Editing a nanobody against flagellar protein FlaF

The target is flagellar protein FlaF from unclassified Hyphomicrobiales.

Target sequence: MSYGVSAYSKAKTTAELSPRELEATLLMKGAAKLESVKRDWDVRKGMDDALAYNRKLWTILVTSATDPTNPLPRKAKEDFGKLGVFVLQSLISLAAEPKIEQVNRLIEINATVASGLRN

Starting nanobody, numbered sequentially along its chain: EVQLQASGGGFVQPGGSLRLSCAASGYTSSTYAIGWFRQAPGKEREFVSAIIDIDESYTYYADSVKGRFTISRDNSKNTVYLQMNSLRAEDTATYYCAPPKNLYDYSSASGYSYWGQGTQVTVSS

All structures and binding outcomes here come from computation, and none is an experimental measurement.

With the starting nanobody as the template, what do K101R and Y104W in CDR3 do? Prediction: together they diminish binding. In the template, K101 forms a salt bridge with target D67 and hydrogen bonds with S64 and T69, while Y104 rests on target P19 and P71 and hydrogen-bonds to N70. The larger side chains may fit poorly, but the variant has no reliable docking position to confirm this.

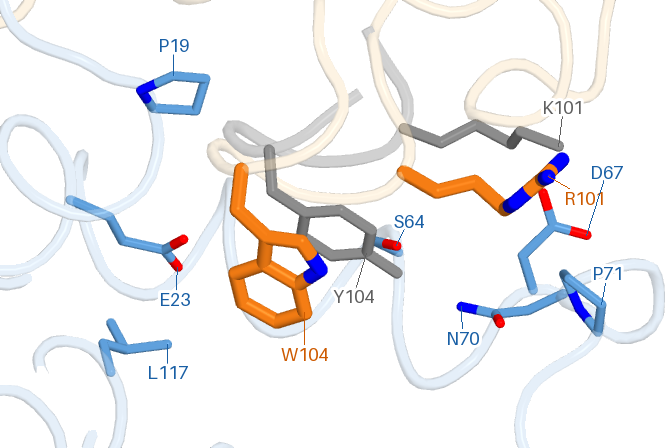
K101R and Y104W near target S64, D67, N70 and P71, with old side chains gray, new ones orange and target residues blue. In every panel, a dashed line is a polar contact in that particular model; the text counts only contacts that most of the models share.

How does the same template respond to Y58T in CDR2 and S110L in CDR3? Prediction: affinity is expected to fall. Y58 covers three target leucines, L17, L22 and L26, whereas S110 only grazes target T69. The variant's placement is uncertain, though a short threonine would plausibly leave that hydrophobic patch uncovered.

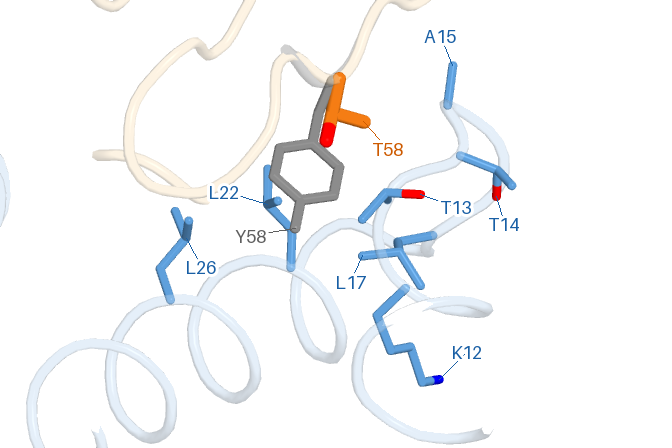
Y58T near target L17, L22 and L26, with the variant laid onto the earlier design's pose.

What about I52F with Y58I, both in CDR2? Prediction: the pair impairs binding. I52 and Y58 both lean on target L22, and the edits swap which position carries a ring. No dependable complex emerges, suggesting that shape matters here as well as hydrophobicity.

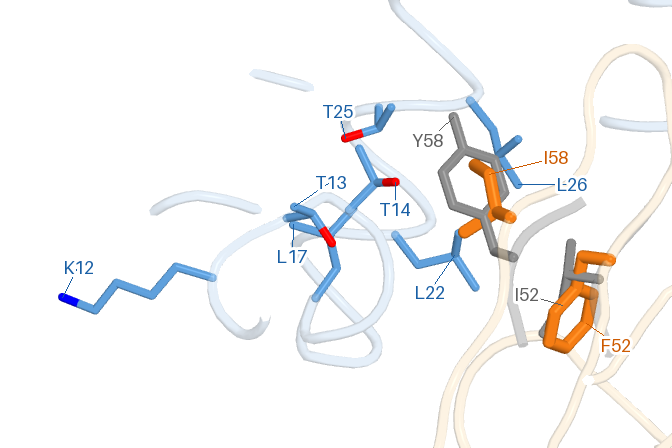
Y58I and I52F near target L17, L22 and L26.

What happens in CDR1 with S29F and Y32A? Prediction: these edits are expected to reduce affinity. S29 has no lasting contact, but Y32 lies against target K56 and hydrogen-bonds to it. Alanine offers neither ring nor hydroxyl, a possible cost, although the variant cannot be placed with confidence.

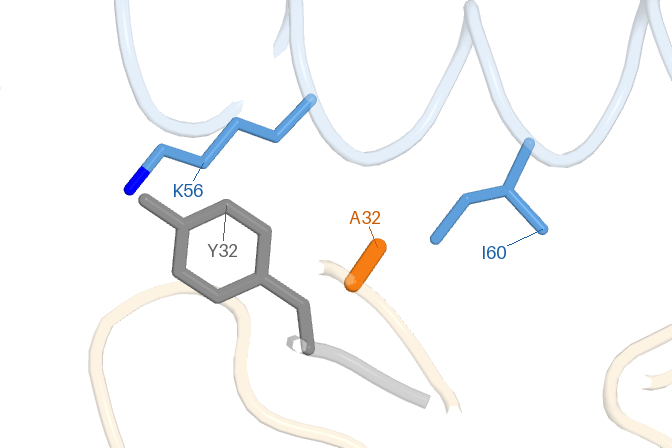
Y32A near target K56 and I60.

And if Y32A accompanies E56D in CDR2? Prediction: binding is again diminished. Besides removing the ring beside target K56, this shortens the binder's acidic partner for target K29. Aspartate keeps the charge needed for that salt bridge, but the docking is too uncertain to show whether it survives.

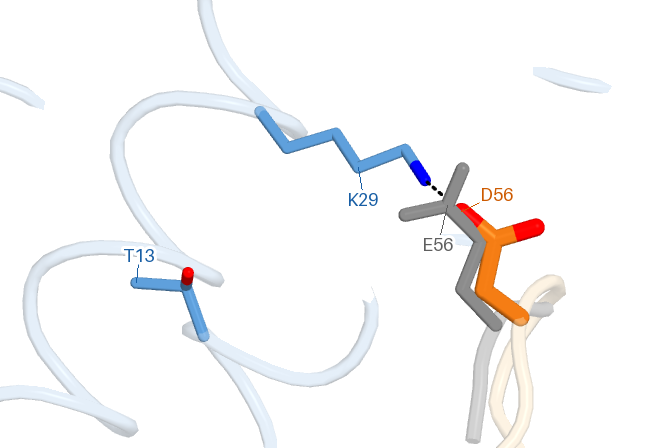
E56D near target T13 and K29.

What follows from E56N and K101Q? Prediction: the variant loses affinity. In the template, E56 pairs with target K29 and K101 with target D67. Neutral amides can hydrogen-bond but cannot form salt bridges, which may be why no clear binding arrangement appears.

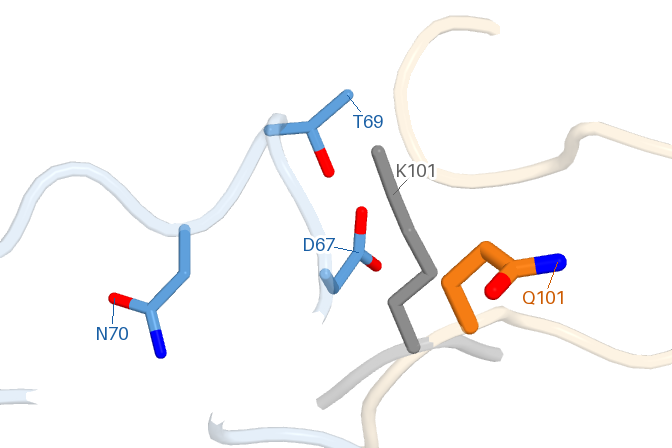
K101Q near target D67, T69 and N70.

How do Y32F and I52H fare? Prediction: they impair binding. Phenylalanine lacks the hydroxyl that Y32 can offer target K56, and histidine brings a polar ring to the spot where I52 meets target L22. Either could be costly, and the unresolved complex does not separate them.

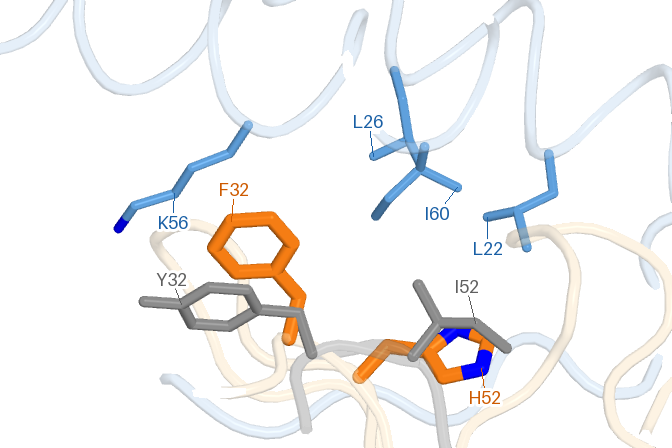
Y32F and I52H near target L22, L26, K56 and I60.

What is the effect of D53E in CDR2 with N102L in CDR3? Prediction: the combination is expected to reduce affinity. D53 has no consistent partner, and N102 just brushes target S64. The variant finds no trustworthy position, and such sparse contacts do not explain why.

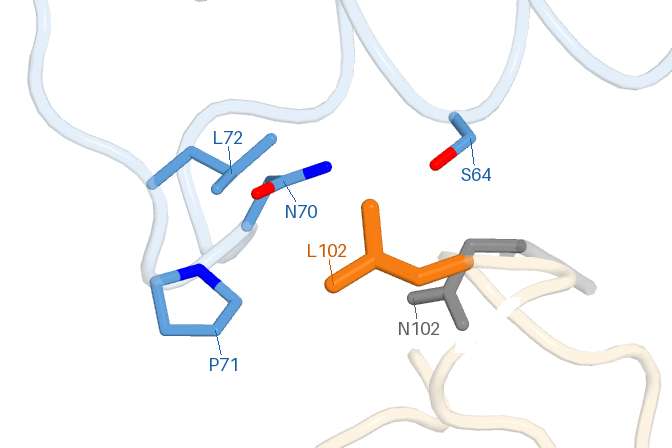
N102L near target S64, N70, P71 and L72.

What do Y104F and Y106H do in CDR3? Prediction: binding is diminished. Both tyrosines sit against target P19, and Y104 also reaches P71 and hydrogen-bonds to N70. Aromatic rings suit proline surfaces, so a missing hydroxyl at 104 or a smaller ring at 106 might matter, but the new contacts remain undetermined.

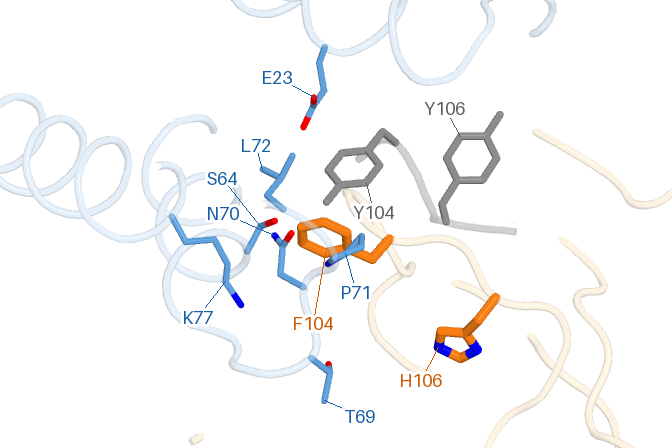
Y104F and Y106H near target E23, N70 and P71, with the variant laid onto the earlier design's pose.

What if Y32F is combined with Y58G? Prediction: affinity is expected to drop. Glycine removes the entire side chain covering target L17, L22 and L26 and makes the loop more flexible, while the hydroxyl near target K56 also goes. These are plausible costs for a variant that docks unreliably.

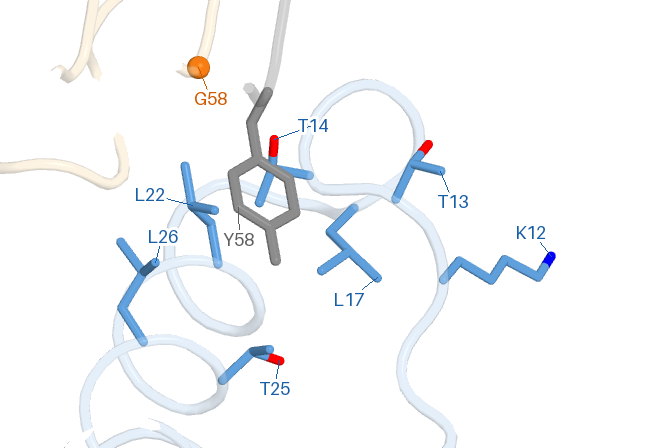
Y58G near target L17, L22 and L26.

How does Y32A behave alongside K101R? Prediction: this pairing impairs binding. Arginine retains a positive charge for target D67, but alanine gives up the tyrosine that meets target K56. No settled complex results. Every variant containing Y32A has fared worse, though always with another edit present.

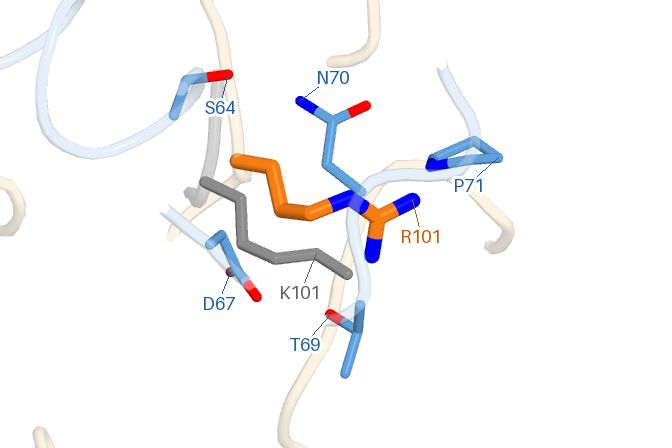
K101R near target S64, D67 and T69.

What comes of Y58F and T59S in CDR2? Prediction: the two are expected to reduce affinity. Each removes very little: a hydroxyl from the ring on the target's leucines, and a methyl from a residue that skims target A15. The variant's position is uncertain, and the template's contacts offer no clear explanation.

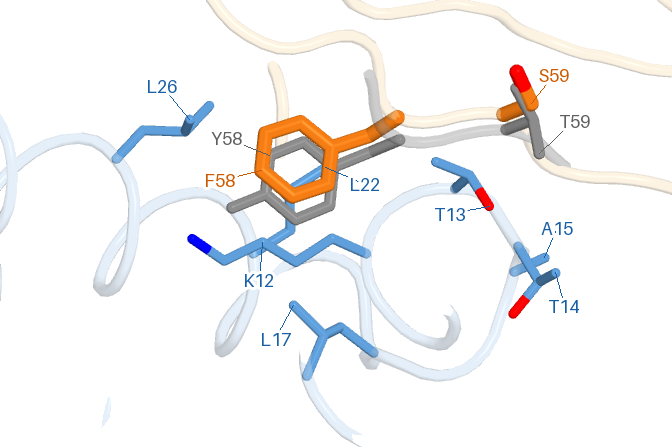
Y58F and T59S near target A15, L17, L22 and L26.

What about S30D in CDR1 with S107R in CDR3? Prediction: together they improve binding. Neither serine has a steady partner. Afterward, D30 lightly touches target R55, R107 has no persistent contact, and Y32 gains a contact with target I60. Charge attraction may help, but the contacts explain little. This variant becomes the template, carrying both edits forward.

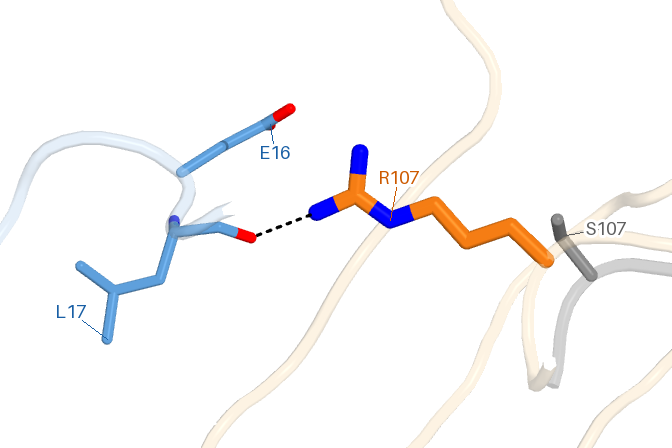
S107R near target E16 and L17.

On this new template, what do D53E and K101R do? Prediction: they boost binding by a large margin. Here K101 touches target D67 and shares a backbone hydrogen bond with S64. R101 instead lies against D67 and T69, forming a salt bridge with the first and a hydrogen bond with the second, as suits arginine's broad, charged tip. E53 only grazes target K56, where D53 had no steady contact.

Elsewhere, binder I54 trades target L57 for L26, Y60 hydrogen-bonds to the backbone of target L17, N102 hydrogen-bonds to target D67, and Y32 leaves target K56. Both edits appeared earlier in variants predicted to bind worse, so context seems important, and neither earns the credit alone. Both are kept in the template.

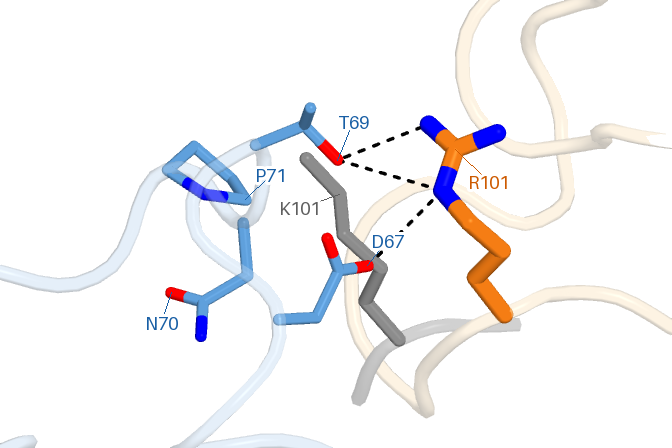
K101R near target D67, T69, N70 and P71.

What happens when E56D and S113K are added? Prediction: binding stays about the same. D56 keeps the salt bridge that E56 makes with target K29, suggesting that either acid serves. Position 113 in CDR3 has no regular contact before or after, and binder N102 picks up a hydrogen bond to target T69. The template stays as it is.

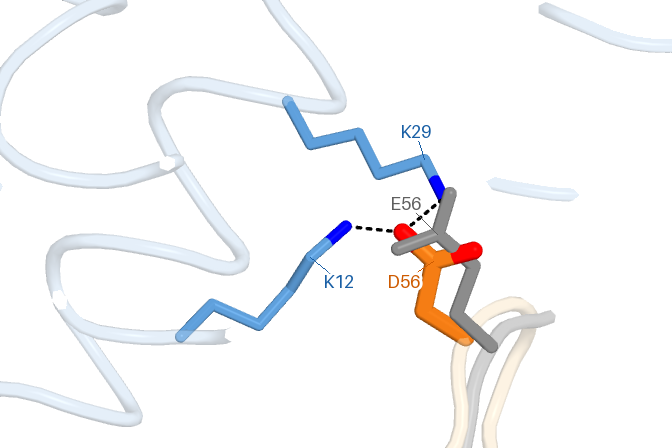
E56D near target K12 and K29.

How does the template take Y32D and L103M? Prediction: affinity is expected to fall sharply. Y32 now rests on target I60, while L103 in CDR3 lies against target E23 and hydrogen-bonds through its backbone to S64. Aspartate is a poor match for isoleucine, and flexible methionine may fit less snugly than leucine. The variant has no reliable placement, so the cause stays open.

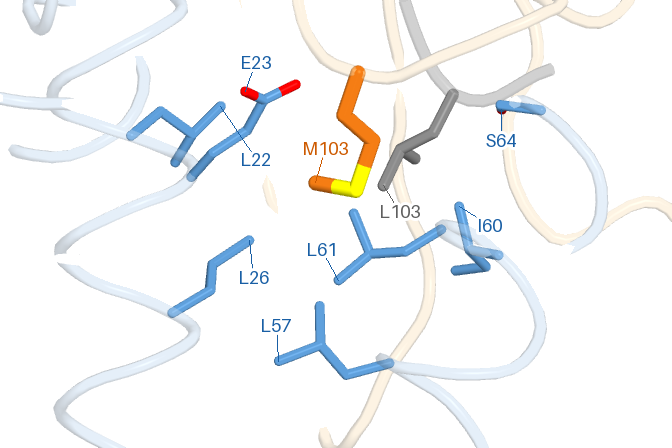
L103M near target E23, I60 and S64.

What do Y104R and R107S do? Prediction: they greatly impair binding. In the template, Y104 hydrogen-bonds to target E23 and nestles among E23, S64, N70, P71 and L72. R104 forms a salt bridge with E23 but touches only that residue and P19. R107, which in this template forms a salt bridge with target E16 and a hydrogen bond to the L17 backbone, loses both as serine.

Binder I54 also parts from target I60, and the hydrogen bonds from Y60 to target L17 and from N102 to target D67 disappear. One new salt bridge apparently cannot offset these losses.

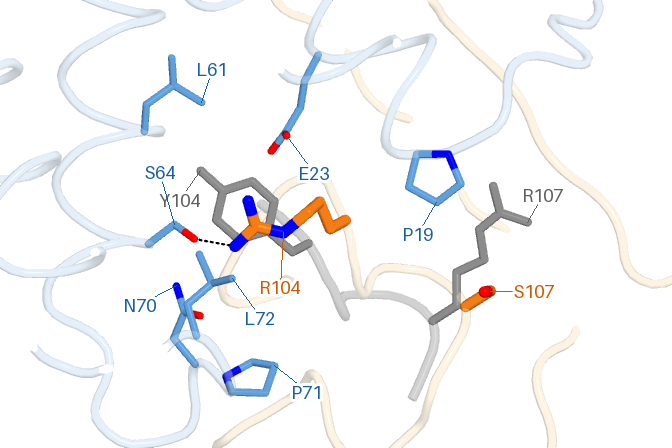
Y104R and R107S near target P19, E23, S64, N70, P71 and L72.

The best design overall carries S30D, D53E, K101R and S107R. It is predicted to bind far better than the start, with a confidently modelled interface.

Final sequence: EVQLQASGGGFVQPGGSLRLSCAASGYTSDTYAIGWFRQAPGKEREFVSAIIEIDESYTYYADSVKGRFTISRDNSKNTVYLQMNSLRAEDTATYYCAPPRNLYDYRSASGYSYWGQGTQVTVSS

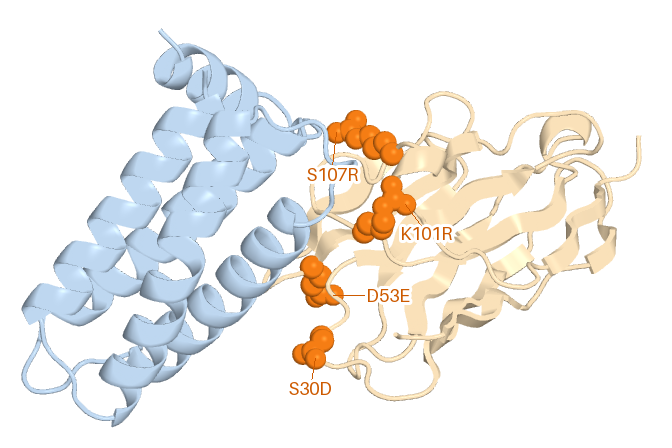
The final complex, with the target pale blue, the binder pale orange and side chains that differ from the start as orange spheres.

For FlaF, the predictions favor a hydrophobic center with matched charges around it. In CDR2, binder I52 and Y58 cover the target's leucine patch around L22, and I54 meets target L26, Y53, K56 and I60, with Y32 of CDR1 also on I60. Acids at binder 55 and 56 face target K29, with D55 also reaching K33, and position 56 appears to accept either acid. Framework Y60 and Y61 add hydrogen bonds at target L17 and E16.

In CDR3, the predictions favor arginines at 101 and 107, opposite target D67 and E16. Between them, N102 hydrogen-bonds to target D67, L103 lies against E23, Y104 spans E23 and the N70 to L72 loop, and Y106 rests on P19. They argue against replacing binder tyrosines 32, 58 and 104, disturbing I52 or L103, or removing the paired charges. Because every variant combines two edits, these preferences are inferences, and an edit's predicted effect can depend on what accompanies it.